The target is a PRC-barrel domain-containing protein from unclassified Candidatus Altiarchaeales.

Target sequence: MKATKIIGLNVVDKAGIKVGKISNVELRVPREGNAGMPLASSDINVLSFECSEGLLKKKFKIKPEQIFSVGEYVLLNVKKNEISSE

Starting minibinder: DELERYRSRRLAGIVLLRMLDDFEPDDPEVEMTLYGPNGPYRLVFPADDNGRVVIVVSKDEETTYSREEARSFFEALLERADERIKRIEERLQ

Folding the sequences together gives this model.
């Protein structure tokens, strides 16, 4: 079975335009979980997806609220020009 | 913002579960950074014939979760997030 990995997944904007590929995901735990076991009972959030436009390795961050869905590709709920609007 | 927080949590569950499920035996290991109140952890996902395990690496400590343990934690994370989203959306009706 061919894996559809998160790293390398295509990112497509609201208008269907390819923005780039996922290069990293940053996660956050706002409070410590069980002592010595940071995953157990922890509330983990996505801080950002890092997206790369290609061989020039221009990178930018996508906020979790800009993600519409994650499937065969990452679909955004904003257009490409809206991604960096903070 | 409450809805946004739980949607971000749901998204974390989706990402983490896919890291466990999508593999080839000779895939390179993958790592992500998990930021916590006591500094960053590295989440390392080595692959083998049976799938990925999760290694949580801090400055002086390393904890390995079996694939089954990690899946249980991530599924619970996803379920809790889904439940909270459902309740919030019902209040907005």
């Amino acid at each position: 079975m061919k894996a559809t990995k998160i790293i390398g997944l295509n990112v497509v904007d609201k208008a269907g335009i390819k923005v780039g590929k996922i290069s990293n995901v940053e996660l956050r735990v706002p409070r410590e979980g069980n002592a010595g076991m940071p995953l157990a009972s922890s509330d983990i959030n996505v801080l950002s997806f890092e997206c790369s436009e290609g061989l020039l390795k221009k990178k930018f961050k996508i906020k979790p609220e800009q993600i519409f869905s994650v499937g065969e590709y990452v679909l955004l709920n904003v257009k490409k020009n809206e991604i960096s609007s903070e | 913002d409450e809805l946004e927080r739980y949607r971000s949590r749901r998204l974390a569950g989706i990402v983490l579960l896919r890291m466990l499920d999508d593999f080839e035996p000779d895939d390179p290991e993958v790592e992500m950074t998990l930021y916590g109140p006591n500094g960053p952890y590295r989440l390392v996902f080595p692959a083998d014939d049976n799938g990925r395990v999760v290694i949580v690496v801090s400055k002086d400590e390393e904890t390995t979760y079996s694939r089954e343990e990690a899946r249980s934690f991530f599924e619970a994370l996803l379920e809790r997030a889904d439940e909270r989203i459902k309740r919030i959306e019902e209040r907005l009706q």

All structures and effects on binding described here were computed, and none was measured.

The first variant, P37T, changed a binder loop proline that rested against the target's E32. Computed binding stayed about level, and the starting design remained the reference. The threonine only grazed target V29 and E32, and the binder's N38 lost its hydrogen bond to E32, suggesting that these loop contacts contributed little.

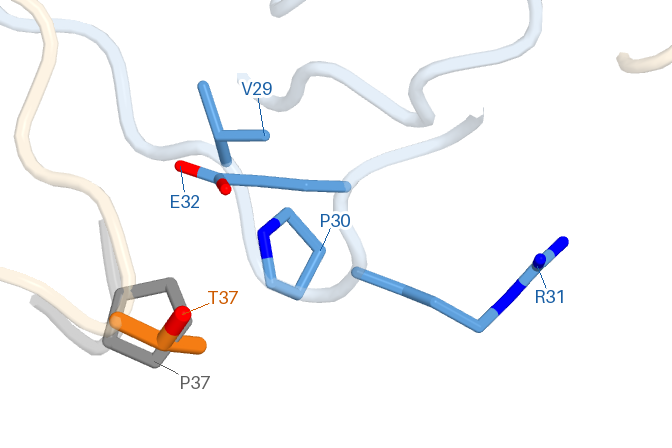
Replacement P37T near target V29 and E32, with the old side chain gray, the new one orange and target residues blue. Here and below, any dashes link polar atoms that lie close in one sampled model; some don't hold up in repeat predictions, and the text doesn't count them.

R9L/Y35H altered two elements of the binder. R9, in the first helix, formed a salt bridge with target D43 and a hydrogen bond to N45, while Y35, in the first strand, lay against target E26 and L47. Computed binding fell sharply. The leucine touched D43 and I44 but could supply neither polar bond. The histidine kept the backbone hydrogen bonds to target L27 and V29 but exchanged contact with E26 for R28. Loss of the charge pair was a plausible cause, although the replacements were not separated.

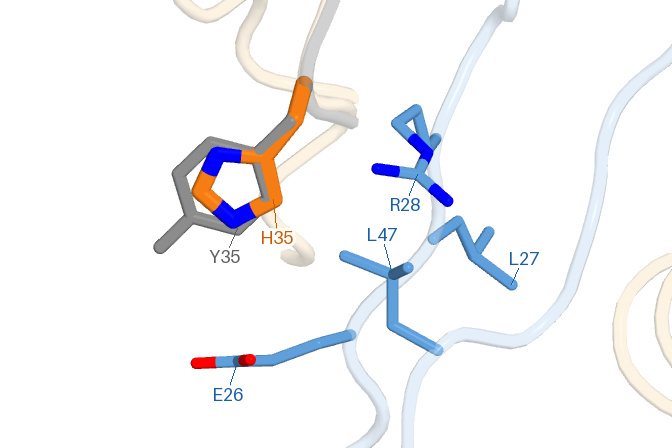
Replacement Y35H beside target E26, L27, R28 and L47.

In L34K/Y65N, the binder's first strand gave up a leucine that met target L27, R28 and V29, and its fourth strand a tyrosine that covered target L39. The pair was predicted to impair binding severely, and no reliable bound arrangement emerged. Both replacements brought polar groups to hydrophobic surfaces, so either could have been responsible.

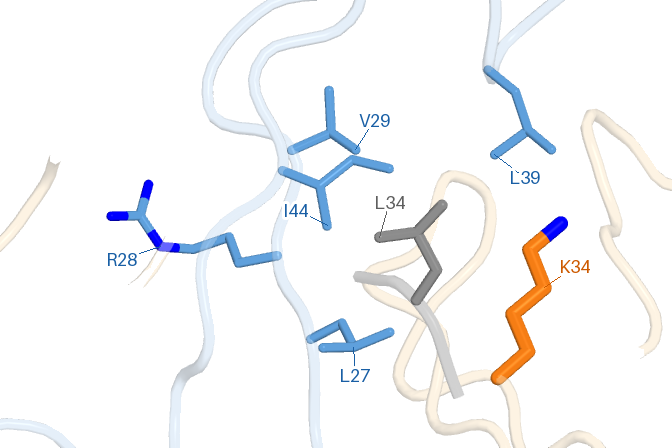
Replacement L34K, overlaid on the earlier design's pose, with target L27, V29, L39 and I44.

M32R/F73Y involved a first-strand methionine lying on target L27 and a second-helix phenylalanine against target L39 and A40. This variant ranked far worse. The binder shifted, the arginine met target I7 instead, and the tyrosine retained only L39. The backbone hydrogen bond between binder T33 and target L27 also disappeared. A charge or a hydroxyl in these nonpolar surroundings may have disturbed the pairing of the strands.

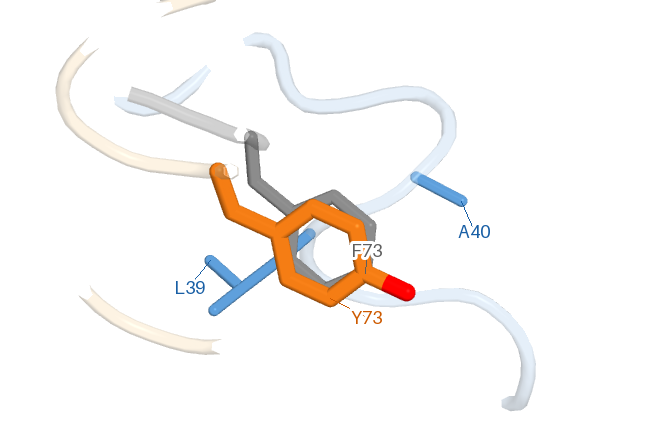
Replacement F73Y next to target L39 and A40.

M19I/M32L exchanged two binder methionines, one in the first helix against target I6 and the other in the first strand against target L27. Computed binding went up, and this variant became the reference. Both new residues kept the same partners, and binder P37 gained contact with target P30. Branched, less flexible side chains may have fitted these hydrophobic sites at a lower cost in ordering, but neither replacement could be credited alone.

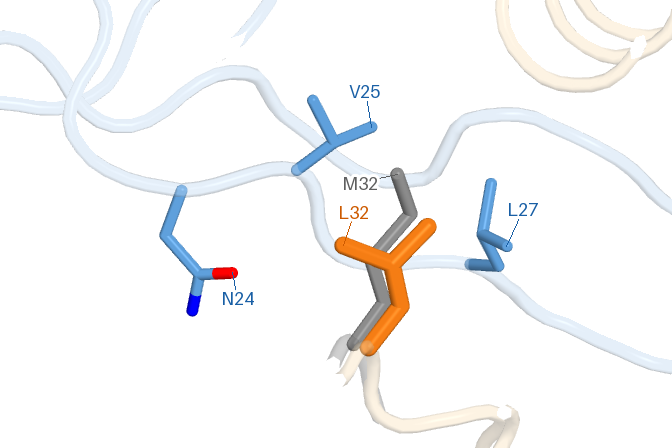
Replacement M32L near target N24, V25 and L27.

E61F placed an aromatic ring in the binder's fourth strand, where the glutamate had no lasting contact with the target. The ranking hardly moved, and the reference was kept. The phenylalanine reached target G36, and binder T63 formed a hydrogen bond to that residue's backbone. These additions were perhaps too peripheral to matter.

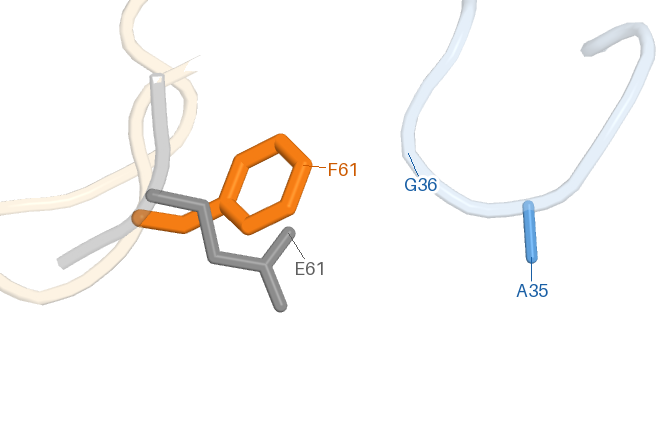
Replacement E61F beside target A35 and G36.

R5Q/E24D changed a first-helix arginine that brushed target N45 and a loop glutamate that brushed target K5. Predicted binding was essentially unchanged, so neither replacement was retained. The new side chains made equally marginal contacts, as would be expected at tolerant positions on the rim.

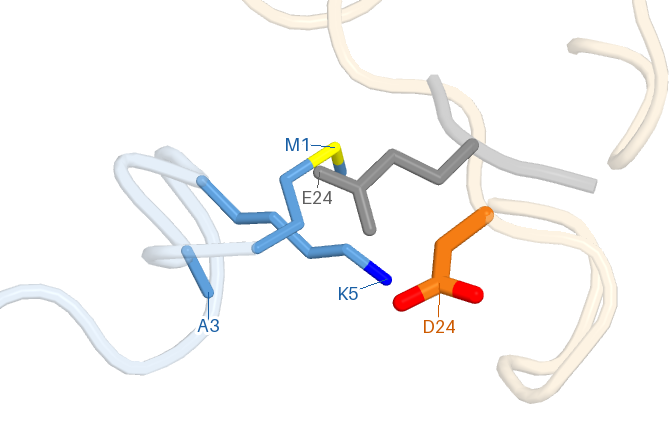
Replacement E24D near target M1, A3 and K5.

D22N removed the charge from a binder loop residue in light contact with target T4 and K5. The variant ranked alongside the reference and did not displace it. The asparagine settled more closely against both residues, and the negative charge appeared dispensable despite the nearby lysine.

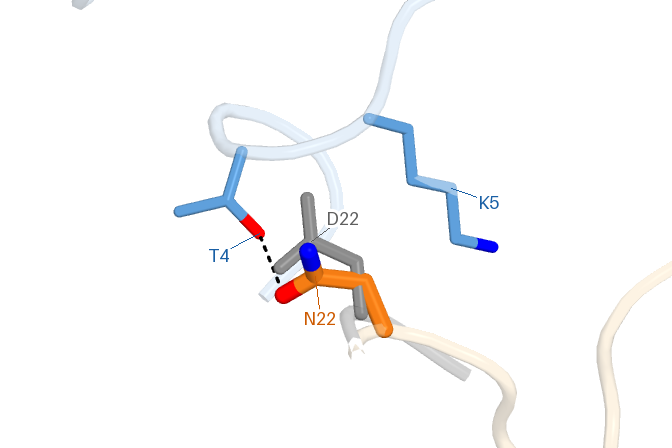
Replacement D22N next to target T4 and K5.

T63I/E79K affected the binder's fourth strand and second helix, at positions with no persistent target contact. Computed binding again held steady, and the pair was set aside. The isoleucine reached target G36 and P38, while the lysine stayed clear of the target. Small contacts lost elsewhere may have offset the gain.

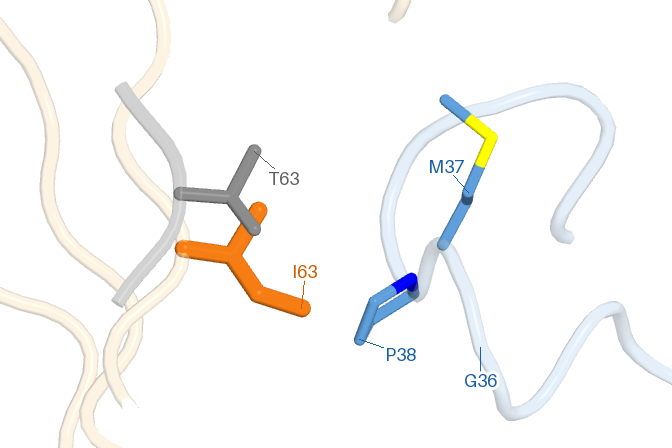
Replacement T63I beside target G36, M37 and P38.

L11M changed a first-helix leucine seated among target V46, F49, P64 and I67. It was predicted to impair binding. The methionine kept the other partners but no longer reached P64. Hydrophobicity alone was evidently insufficient, and the branched shape of leucine probably filled this pocket better.

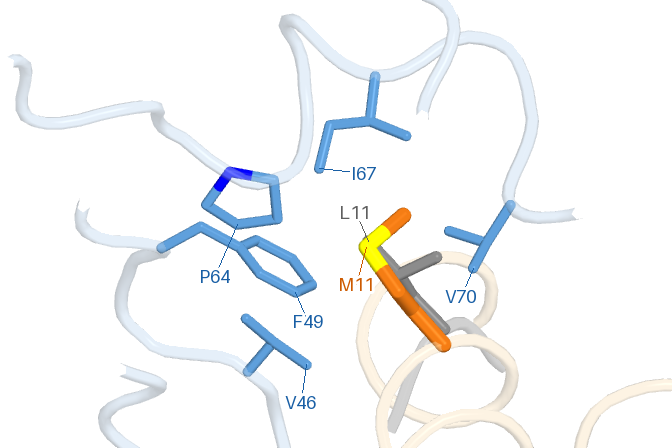
Replacement L11M among target V46, F49, P64 and I67.

L11P replaced the same leucine, in the same pocket, with proline. Computed binding dropped steeply, and the complex could not be modelled with confidence. Proline lacks both the reach of leucine and the amide hydrogen needed within a helix, so it probably left the pocket unfilled and distorted the helix as well.

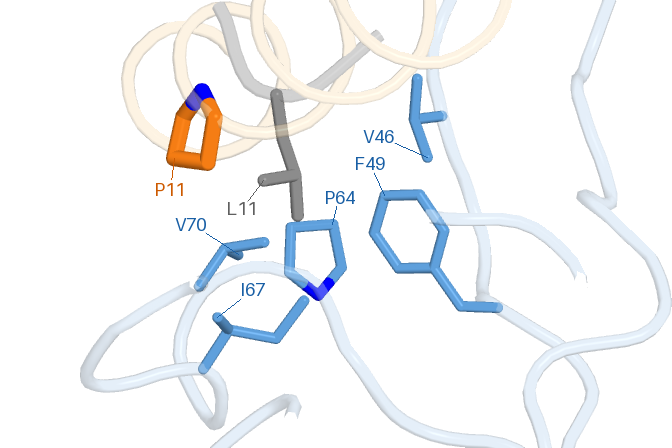
Replacement L11P with target V46, F49, P64 and I67.

R18K/E31V combined replacements in the binder's first helix and first strand. R18 donated hydrogen bonds to the backbone of target T4 and G71 and leaned on T4 and I6, whereas E31 only skimmed target N24. The ranking was much the same, and the reference stood. The lysine kept the contact with I6 but lost the hydrogen bonds, and the valine remained marginal. Those bonds may have been worth little in competition with water.

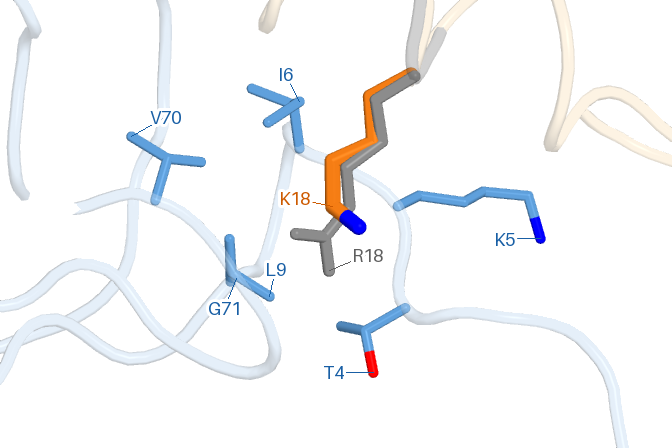
Replacement R18K near target T4, I6 and G71.

G36Y added a side chain to the loop after the binder's first strand, where glycine had scarcely reached target V29. This replacement was predicted to improve binding and joined M19I/M32L in the reference. The tyrosine lay against target V29 and P38 and formed a hydrogen bond to S42. Binder L43 also gained contact with target L39, although binder Y41 lost its hold on target E32. The ring probably filled vacant hydrophobic space while its hydroxyl found a polar partner.

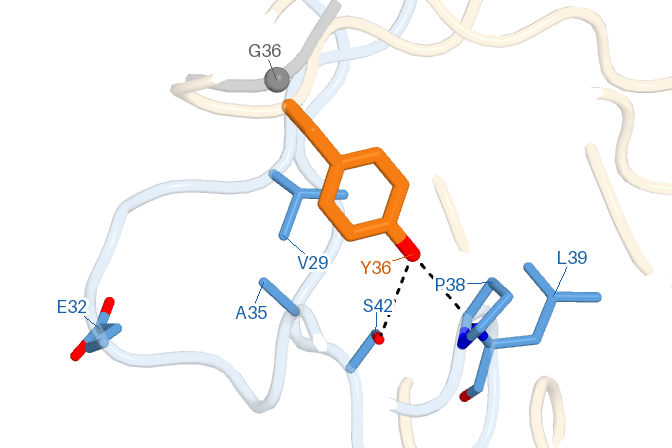
Replacement G36Y among target V29, P38, L39 and S42.

S8N/L16F enlarged two residues of the binder's first helix. S8 sat against target N45 and P64 and bonded to the backbone of V46 through both its hydroxyl and its own backbone, while L16 rested on target L27 and I44. The variant ranked much worse and yielded no dependable model of the complex. Crowding at either site could have kept the helix from seating.

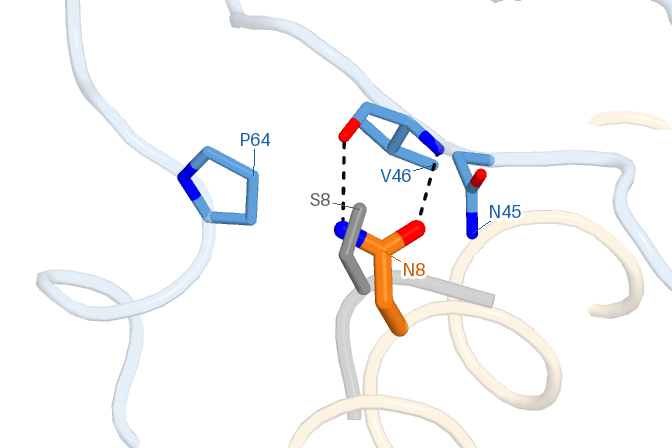
Replacement S8N beside target N45, V46 and P64.

A12V added bulk on the same helical face, where the alanine fitted against target I44 and N45. Computed binding went down heavily, again without a well-defined pose. The helix apparently passed too close to the target here to accommodate valine, which also favors helices less than alanine does.

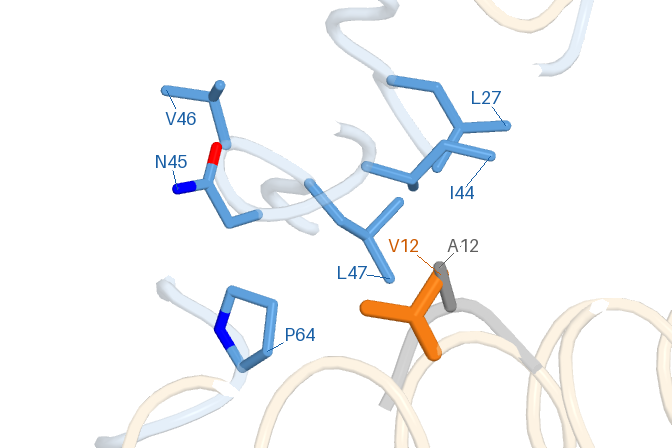
Replacement A12V near target I44, N45 and V46.

Y41R replaced a tyrosine in the binder's second strand that lightly touched target P38. Predicted binding showed no clear change, and the replacement was not kept. The arginine formed a salt bridge with target E32, but binder L43 and V56 lost contact with target L39, which may have cancelled any benefit.

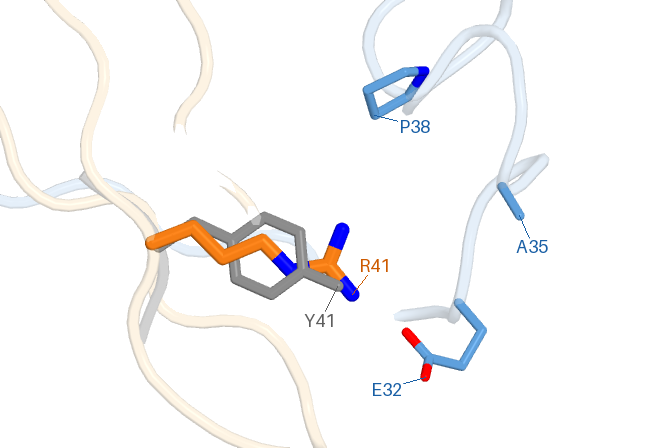
Replacement Y41R with target E32, A35 and P38.

The best design overall carried M19I/M32L/G36Y. It ranked better than the starting design, and its interface was predicted with confidence.

Final sequence: DELERYRSRRLAGIVLLRILDDFEPDDPEVELTLYYPNGPYRLVFPADDNGRVVIVVSKDEETTYSREEARSFFEALLERADERIKRIEERLQ

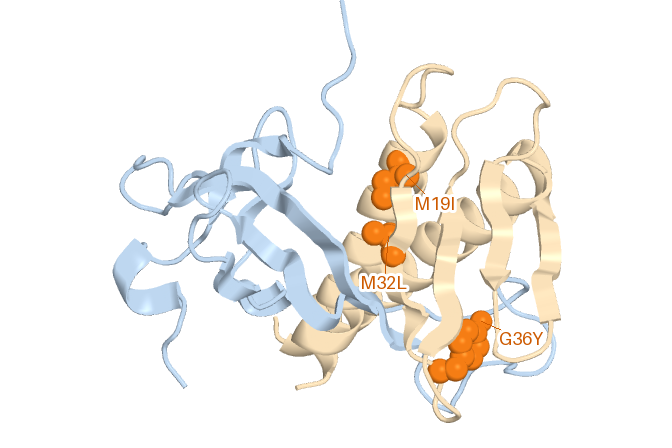
The final complex, with the target pale blue, the binder pale orange and the side chains that differ from the start shown as orange spheres.

Taken together, the predictions favored a closely fitted first helix, with leucine at binder position 11 for the pocket of target V46, F49, P64 and I67, and a small alanine at 12 against target I44 and N45. They also favored keeping binder S8, L16 and the R9 salt bridge to target D43, although these were changed only in pairs. The binder's first strand paired with the backbone of target L27 and V29, and did best with leucines at 32 and 34, alongside isoleucine at helix position 19 against target I6. Tyrosine at binder position 36 supplied both a ring for target V29 and P38 and a hydroxyl for S42, while binder Y65 and F73 covered target L39.

The predictions disfavored methionine or proline at 11, added bulk where the helix approached the target most closely, and combinations that put charged or polar groups on the hydrophobic patches around target L27 and L39. Extra contacts or altered charges at the rim made little computed difference.